# An antibody on the surface of a Nocardia SmtB-like repressor

The surface covered by this antibody was a patch of beta strands, bordered by loops and short stretches of helix, on a transcriptional repressor SmtB homolog from Nocardia. The binder was an Fv, a pair of heavy and light variable domains. All structures and effects on binding described here were computed, and none was measured.

Target sequence: MGEPQSTKGSPVQRGQLALRGVDIRAWARRFDLLSDPGRLEILLCLHRCPGITVGELAAATGRTENSISQALRVLRHENFITSTRMGRAVANHLDDPIIHEVLHNIGATHD

Starting design: VH: QVQLVQSGAEVKKPGASVKVSCKASGYTSSYSAVSWVRQAPGQGLEWMGWIIPYNGKTNYAQKLQGRVTMTTDTSTSTAYMELRSLRSDDTAVYYCARGKSYSPFTMELWGRGTLVTVSS VL: DIQMTQSPSSVSASVGDRVTITCRASQGIDRTLAWYQQKPGKAPKLLIYAASRLQSGVPSRFSGSGSGTDFTLTISSLQPEDFATYYCQQHGDARLTFGGGTKVEIK

Predicted complex (target, then binder):
């Protein structure tokens, strides 16, 4: 049996290498969570104003506090945000550097 | 590269006050907390309090409540910590630290520290 | 206030050893935990935030894990520059607290 010809750089091998370089399931989950306009609005507000509260988010977005609270629960469960208790209030902020970078790429800025 | 530049060492007598400054040498988010952390000789880190520059909101360690005041001057990018009614056990290195822009209570950037010595 | 119980208070180790340091919170704090390294005469340096996220510029031999009340910092292969004191810090409550520290010393 002769030595097989090298297939390094074949379209199939190059495709397989591309798939190994990216955590597909994690990115699909991120895009799924980002596809909701309400969650995007919240994330943009958190990017601009770390520590923003439910009431402040509701005022900024024009959404109900109940809707905001449910969206925050999803984002917290998926580890996009963390929350700090501050007396009776809860301060919310991003903790995912990948999401922070994505938001910056779609035009979010700090000041 | 942003640096936090703190005021110089101080020697104080019991009962006096000290005010330590912390100036950012570049941009830092006004939404990030400025925390003050002290460390007595040979001891661990003790959080004193924080201030959020954009709204002036503060939170102080319970044992220091009533003795500490934290302020900021956003026009000069400077934070201040004043500790009153000094005692010998307030002798420590006093650090300022700034939170991450998107995670404000995680201390990403630290000053080099200010030694405050309280002695008779 | 949330107490952070850090253990051990010190550990003697050799270069190349795996070192594990733990913190326990007195109440649930989800992932609101950071780890710091401090060398003598220097300010602390952030290593890990959000329990498991590596700070930029920190070597990958450092890792953090845990959620709720129990947290671990692991150094997979100790290097000479890792001999230092390590602190955990919580922000599950706005009144922040540090653990007591763990000194990692040369065996």
């Amino acid at each position: 049996m002769g030595e097989p010809q090298s297939t390094k750089g074949s379209p199939v091998q190059r495709g397989q290498l591309a798939l190994r370089g990216v955590d597909i399931r994690a990115w699909a989950r991120r895009f799924d969570l980002l596809s909701d306009p309400g969650r995007l609005e919240i994330l943009l507000c958190l990017h601009r104003c770390p520590g923003i509260t439910v009431g402040e988010l509701a005022a900024a977005t024009g959404r109900t506090e109940n809707s905001i609270s449910q969206a925050l629960r999803v984002l917290r469960h998926e580890n996009f945000i963390t929350s700090t208790r501050m007396g009776r209030a809860v301060a919310n902020h991003l903790d995912d550097p990948i999401i922070h970078e994505v938001l910056h790429n779609i035009g979010a800025t700090h000041d | 590269q942003v640096q936090l530049v703190q005021s110089g060492a101080e020697v104080k007598k019991p009962g006096a006050s000290v005010k330590v400054s912390c100036k950012a040498s570049g941009y830092t988010s006004s939404y990030s907390a400025v925390s003050w952390v002290r460390q007595a000789p040979g001891q661990g880190l003790e959080w004193m309090g924080w201030i959020i520059p954009y709204n002036g909101k503060t939170n102080y360690a319970q044992k220091l409540q009533g003795r500490v005041t934290m302020t900021t001057d956003t026009s000069t990018s400077t934070a201040y910590m004043e500790l009153r009614s000094l005692r010998s056990d307030d002798t420590a290195v006093y650090y300022c630290a700034r939170g991450k822009s998107y995670s404000p209570f995680t201390m990403e950037l630290w000053g080099r520290g200010t030694l405050v010595t309280v002695s008779s | 206030d949330i107490q952070m119980t850090q253990s051990p208070s010190s550990v003697s180790a050799s270069v190349g050893d795996r070192v594990t340091i733990t913190c326990r919170a007195s109440q649930g704090i989800d992932r609101t935990l950071a780890w710091y390294q401090q060398k003598p005469g220097k300010a602390p340096k952030l290593l890990i935030y959000a329990a498991s996220r590596l700070q930029s510029g920190v070597p990958s031999r450092f890792s953090g894990s845990g959620s709720g009340t129990d947290f671990t910092l692991t150094i997979s292969s100790l290097q000479p520059e890792d001999f230092a004191t390590y602190y955990c810090q919580q922000h599950g409550d706005a009144r922040l607290t540090f653990g007591g520290g763990t000194k990692v010393e040369i065996k």

Antibody residues carry the prefix H: or L: and are numbered sequentially along each chain. Residues without a prefix belong to the target. Each mutant made one change to the best design so far and was compared with it.

## The Asp95 loop and the neighbouring strands

The first mutant had threonine in place of L:Arg53, in CDR-L2. The arginine formed a salt bridge with Asp95, hydrogen-bonded to the backbones of Asn79 and Asp95, and lay against Asp95, Asp96 and Pro97. The change was predicted to impair binding. Threonine kept only the contact with Pro97, probably because a short, neutral side chain could neither span the two loops nor complement their acidic residues.

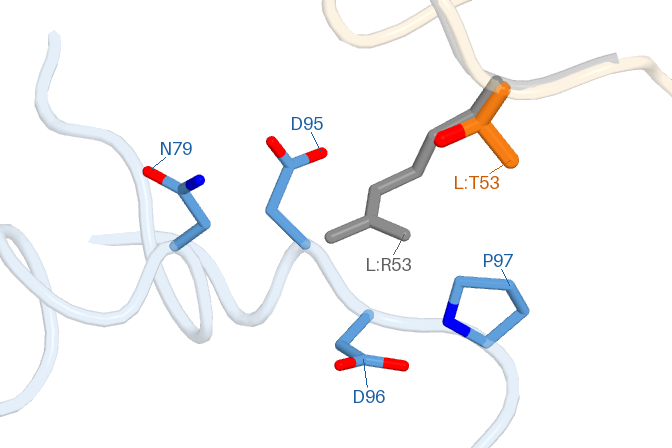
Threonine in place of L:Arg53 near Asn79, Asp95, Asp96 and Pro97, with the old side chain in gray, the new one in orange and target residues in blue. In every panel, a dashed line is a polar contact in that particular model; the description keeps to bonds found in a majority of the models.

In CDR-L3, lysine was tried in place of L:Asp93, which only grazed Thr84 and Arg85. This mutant came out behind in the prediction. The lysine rested against Arg85, and L:Thr32 lost its contact with Thr82. Replacing a negative charge with a positive one beside the target's arginine plausibly introduced repulsion.

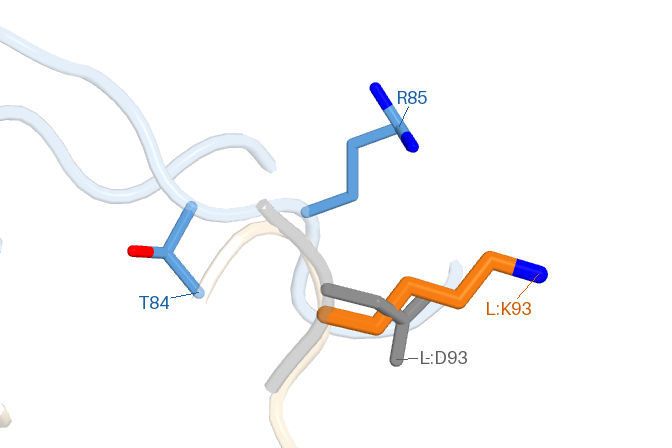
Lysine in place of L:Asp93, with Thr84 and Arg85.

The next mutant put histidine in place of L:Arg53, the residue linking Asn79 to the Asp95 loop. Predicted binding was weaker. Histidine retained a hydrogen bond to the Asp95 backbone and contacts with Asp96 and Pro97, while L:Arg31 picked up a bond to the Asn79 backbone. Like threonine, however, histidine is shorter than arginine and usually uncharged, and it made no salt bridge. Both results suggested that this position needed reach and positive charge.

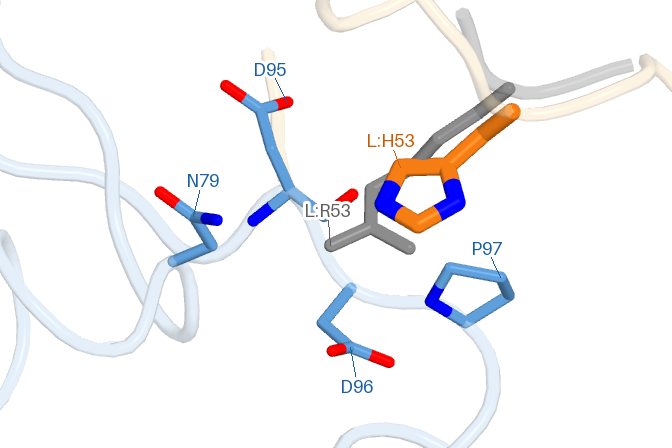
Histidine in place of L:Arg53, alongside Asn79, Asp95, Asp96 and Pro97.

Tyrosine in place of H:Phe105 added a hydroxyl to a CDR-H3 ring that sat on Thr84, Met86 and His93. It was expected to reduce affinity. The tyrosine still touched Thr84 and His93 but left Met86, and L:Ala50 lost Asp95, although L:Asp93 gained a salt bridge with Arg85. The hydroxyl found no hydrogen-bond partner on the target, so it may have been costly to accommodate against the strands.

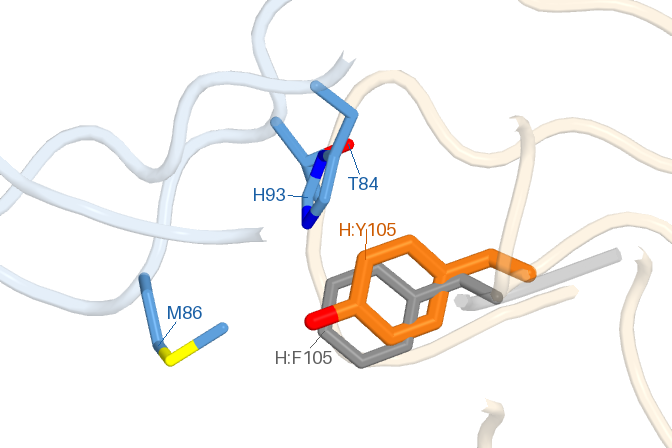
Tyrosine in place of H:Phe105, with Thr84, Met86 and His93.

Threonine was then tested in place of H:Tyr102, which contacted Leu94, Pro97 and His100 and shared a backbone-to-backbone hydrogen bond with Leu94. Predicted binding was about the same. Threonine touched Leu94 and bonded to its backbone, but no longer reached Pro97 or His100. The ring's contacts with that helix apparently added little.

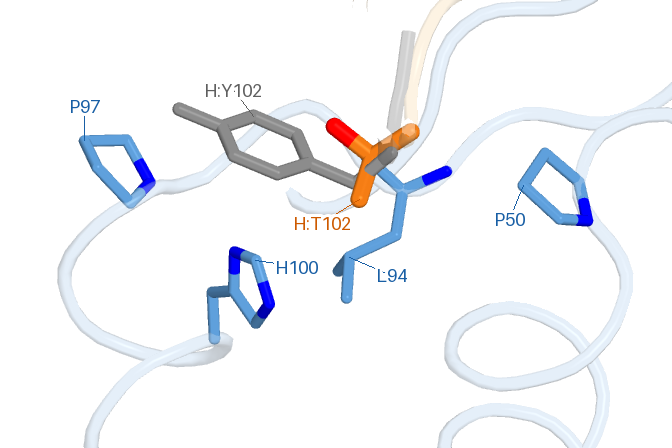
Threonine in place of H:Tyr102, near Pro50, Leu94, Pro97 and His100.

In CDR-L1, one mutant carried threonine in place of L:Arg31. This arginine hydrogen-bonded to Asn79, pressed against Asn79 and Thr82, and formed a salt bridge with Asp95. The mutant came out behind in the prediction. Threonine scarcely reached Asn79 and Thr82, and the salt bridge from L:Arg53 to Asp95 disappeared too. A new hydrogen bond from H:Ser103 to Asp95 did not appear to compensate. The arginines likely worked as a network around this aspartate.

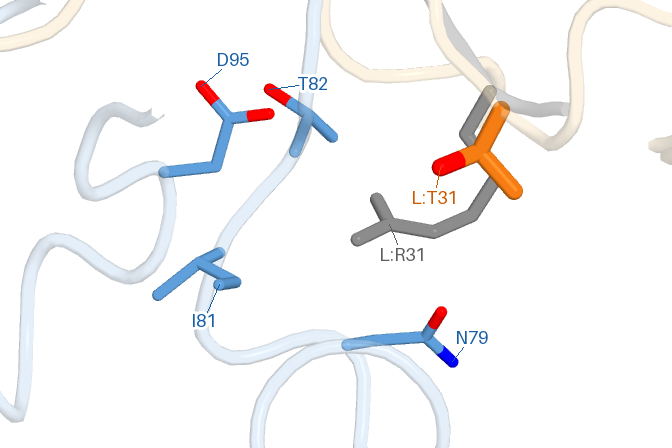
Threonine in place of L:Arg31, with Asn79, Ile81, Thr82 and Asp95.

## Around Pro50, Leu94 and the target's tail

Leucine in place of H:Ser101 enlarged a CDR-H3 residue that only brushed Pro50, His100 and His110. The prediction left this mutant level with the best design so far. Leucine itself made just glancing contact with Pro50 and His110. Its neighbour H:Tyr102 gained contacts with His47 and Pro50 and a hydrogen bond to His110, while L:Ala50 lost Asp95. There seemed to be room for a larger side chain, but leucine made little use of it.

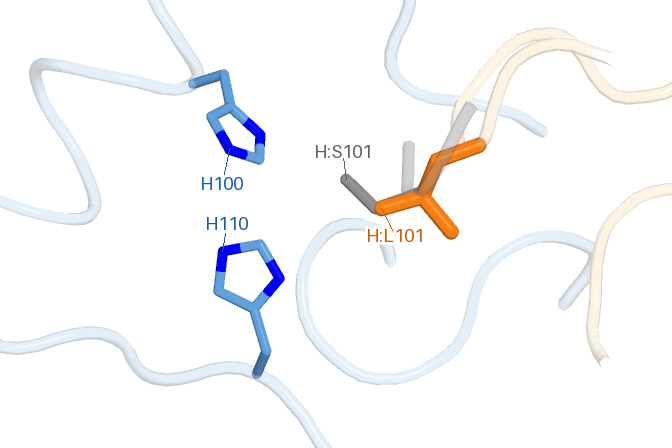
Leucine in place of H:Ser101, near His100 and His110.

Asparagine went in place of L:Ala50, a CDR-L2 residue resting on Asp95. No appreciable effect on affinity was predicted. The asparagine touched Thr82 and Asp95 and hydrogen-bonded to the latter, and H:Tyr27 and H:Tyr31 each formed a new bond with Asp111. A polar group gives up bonds to water when it enters an interface, which may explain why these additions brought no net gain.

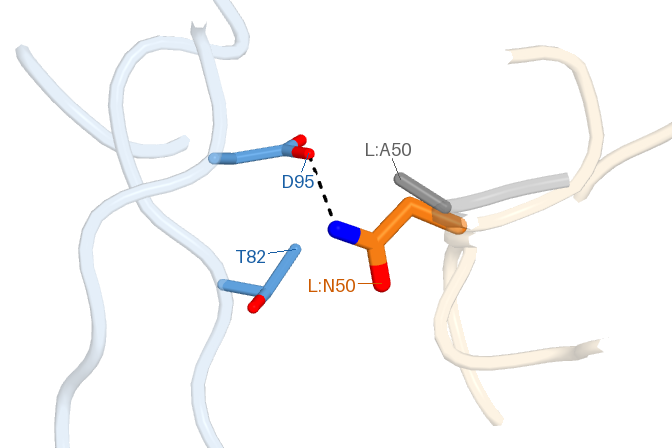
Asparagine in place of L:Ala50, with Thr82 and Asp95.

Serine in place of H:Tyr102 again removed the ring that lay along Leu94, Pro97 and His100. Predicted binding hardly moved. Serine merely skimmed His93, Leu94 and Asp95, and the hydrogen bond to Leu94 was gone. Elsewhere, L:Arg31 bonded to the Asn79 backbone and L:Asp93 paired with Arg85, perhaps offsetting the loss. Together with the threonine result, this suggested that position H:102 did not need an aromatic ring.

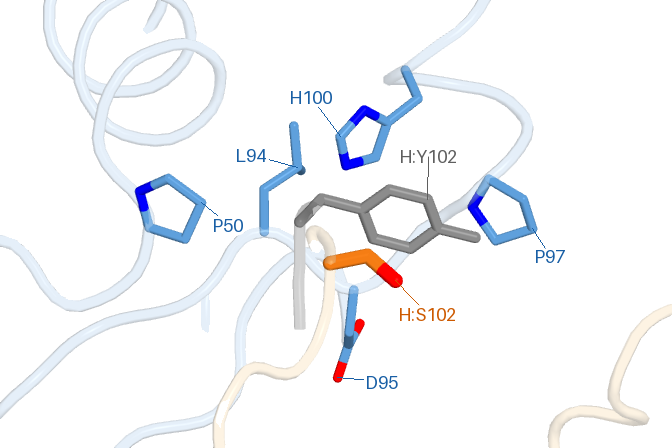
Serine in place of H:Tyr102, near Pro50, Leu94, Asp95, Pro97 and His100.

One position along, tyrosine was put in place of H:Ser103, which made only light contact with His93 and Leu94. Predicted binding was far weaker. The modelling gave no reliable arrangement of the complex, so new contacts could not be assigned. One possible explanation was that the serine occupied a space too tight for a ring: a residue that touches little does not necessarily have room to grow.

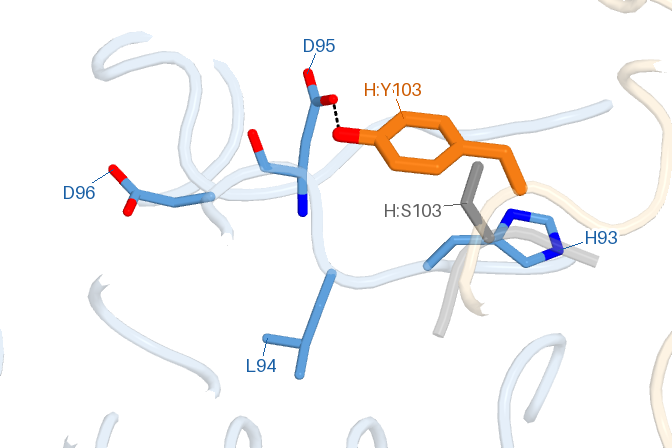
Tyrosine in place of H:Ser103, with His93, Leu94, Asp95 and Asp96.

In CDR-H1, arginine was tried in place of H:Tyr31, which leaned on Cys49 and Pro50. This mutant came out roughly even in the prediction. Arginine preserved both contacts and added a salt bridge with Asp111. That residue ends the target chain, where a charge pair is probably exposed and mobile, and so worth little. None of the changes up to this point was carried forward.

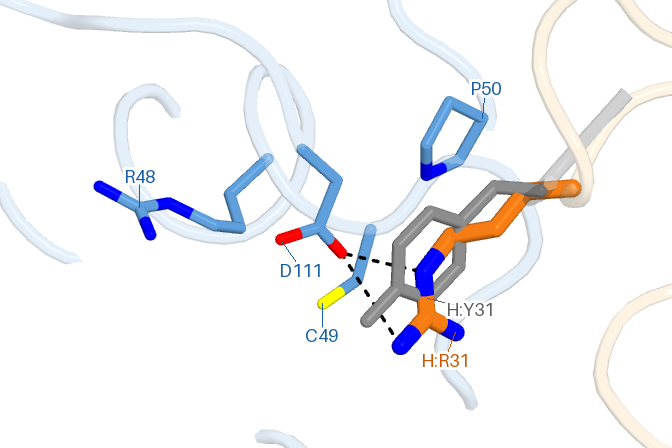
Arginine in place of H:Tyr31, near Arg48, Cys49, Pro50 and Asp111.

Threonine in place of H:Pro104 altered a CDR-H3 residue that sat against Pro50 and His93. The change was predicted to improve binding, and this mutant became the best design so far. Threonine hydrogen-bonded to the Pro50 backbone and L:Arg31 bonded to that of Asn79, while H:Tyr31 lost its contact with Pro50 and H:Tyr102 its packing against Leu94. Unlike proline, threonine offers a hydroxyl and a backbone NH, and it restricts the backbone less. The loop may therefore have settled more comfortably against the target.

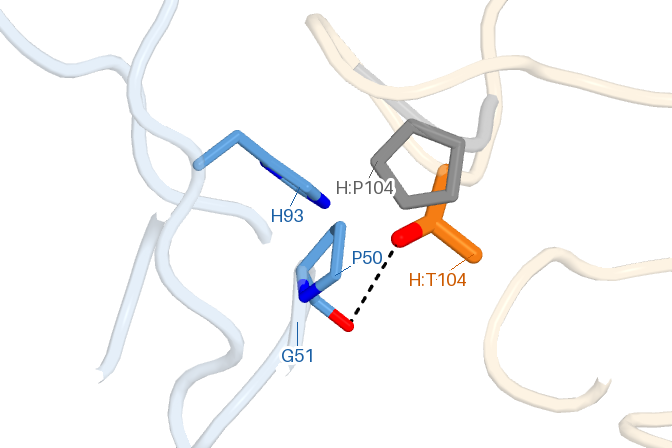
Threonine in place of H:Pro104, with Pro50, Gly51 and His93.

With H:Thr104 retained, phenylalanine was tested in place of H:Ser101, then in marginal contact with Pro50, Leu94, His100 and His110. It was expected to enhance affinity, and the double mutant became the best design so far. The ring nestled against His100 and His110. In addition, the backbone of H:Thr104 bonded to His93, and L:Arg53 gained a salt bridge with Asp96. A flat ring probably suited the histidines better than the branched leucine had, although leucine was tried with H:Pro104 still present, so the comparison was imperfect.

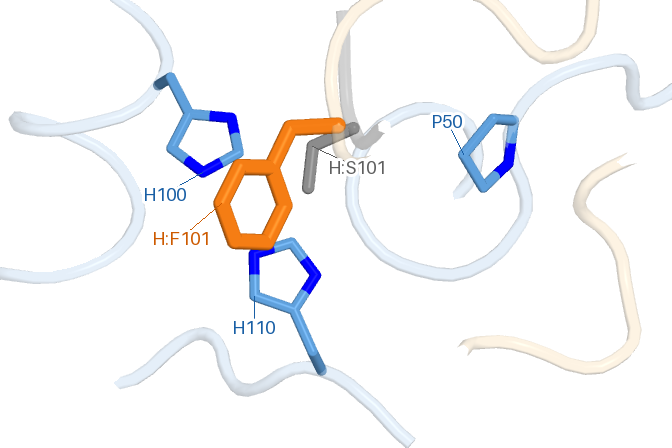
Phenylalanine in place of H:Ser101, near Pro50, His100 and His110.

## Asn79, Glu56 and Thr82

Aspartate in place of L:Arg31 reversed the charge of a residue that now bonded to the Asn79 side chain and the backbones of Asn79 and Ile81. The arginine also still contacted Thr82 and paired with Asp95. This mutant came out far behind in the prediction, with no dependable model of the complex. Aspartate presumably lost those hydrogen bonds and repelled Asp95 as well, consistent with the milder penalty for neutral threonine earlier.

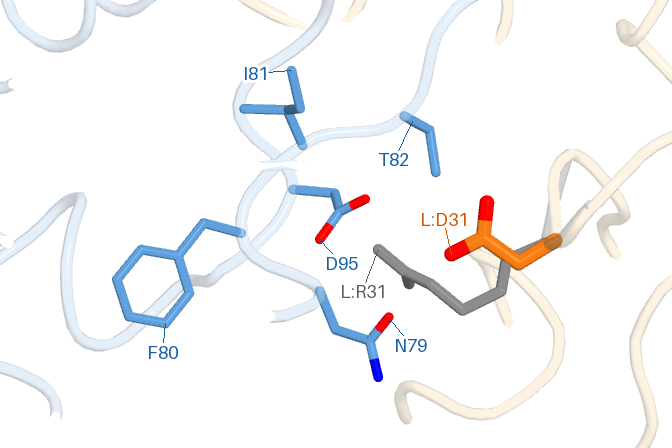
Aspartate in place of L:Arg31, overlaid on the earlier design's pose, with Asn79, Phe80, Ile81, Thr82 and Asp95.

In CDR-H2, leucine was put in place of H:Tyr54, which in the best design so far hydrogen-bonded to Glu56. The change was predicted to impair binding. Leucine made no lasting contact with the target, and H:Thr104 traded its packing on His93 for a bond to the Pro50 backbone. The likeliest cause was that a shorter, nonpolar side chain had nothing to offer the glutamate.

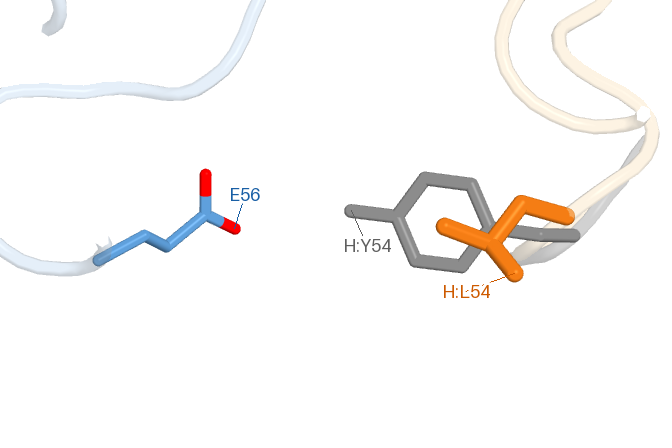
Leucine in place of H:Tyr54, with Glu56.

Tyrosine in place of L:Thr32 enlarged a CDR-L1 residue that lay against Thr82. Predicted binding was much weaker. The complex could not be modelled with confidence, leaving the cause uncertain, but a bulky ring may have kept the light chain from sitting close to the strand.

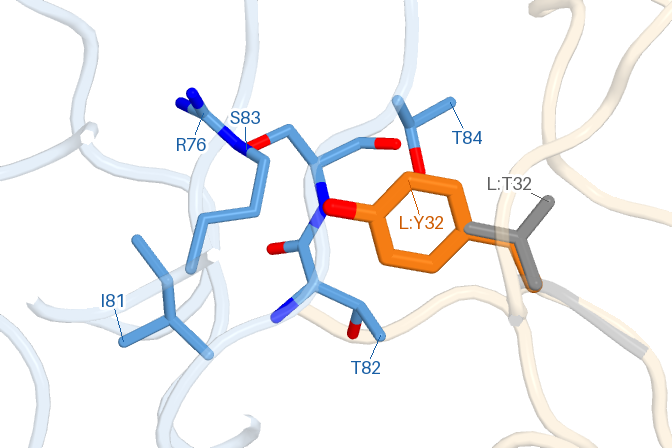
Tyrosine in place of L:Thr32, overlaid on the earlier design's pose, with Arg76, Ile81, Thr82, Ser83 and Thr84.

## What the target wanted from a binder

The best design overall combined threonine in place of H:Pro104 with phenylalanine in place of H:Ser101. Its interface was modelled with confidence, and its predicted binding was far stronger than that of the starting design.

Final design: VH: QVQLVQSGAEVKKPGASVKVSCKASGYTSSYSAVSWVRQAPGQGLEWMGWIIPYNGKTNYAQKLQGRVTMTTDTSTSTAYMELRSLRSDDTAVYYCARGKFYSTFTMELWGRGTLVTVSS VL: DIQMTQSPSSVSASVGDRVTITCRASQGIDRTLAWYQQKPGKAPKLLIYAASRLQSGVPSRFSGSGSGTDFTLTISSLQPEDFATYYCQQHGDARLTFGGGTKVEIK

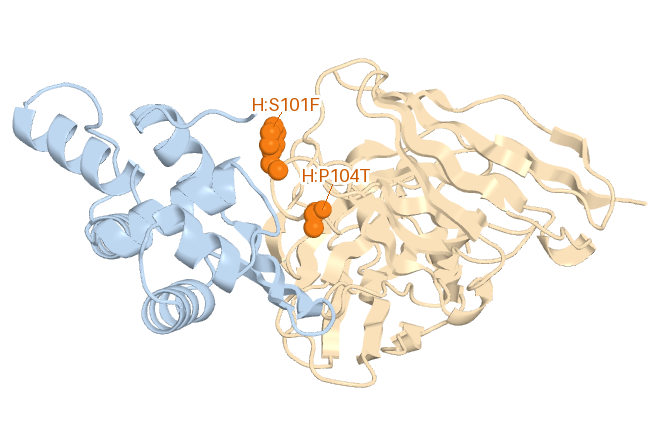
The whole final complex, with the target in pale blue, the binder in pale orange and the side chains that differ from the start as orange spheres.

The predictions favored long, positively charged side chains facing Asn79, Asp95 and Asp96, supplied by L:Arg31 and L:Arg53. In CDR-H3 they favored an aromatic ring at H:101 against His100 and His110, threonine over proline at H:104 beside His93, and phenylalanine over tyrosine at H:105 on the strands. They also favored a hydrogen-bond donor at H:54 that could reach Glu56. In the final model, L:His91, L:Gly92 and L:Ala94 hydrogen-bonded to Thr84 or Arg85 and H:Trp50 covered Met86, though none of these antibody positions was varied.

Positions H:31, H:102 and L:50 tolerated the changes tried, and extra polar contacts there brought no predicted gain. The predictions argued against bulky rings at H:103 and L:32, a positive charge at L:93 beside Arg85, and short or neutral replacements for the light-chain arginines. An acidic residue at L:31, facing Asp95, was especially disfavored.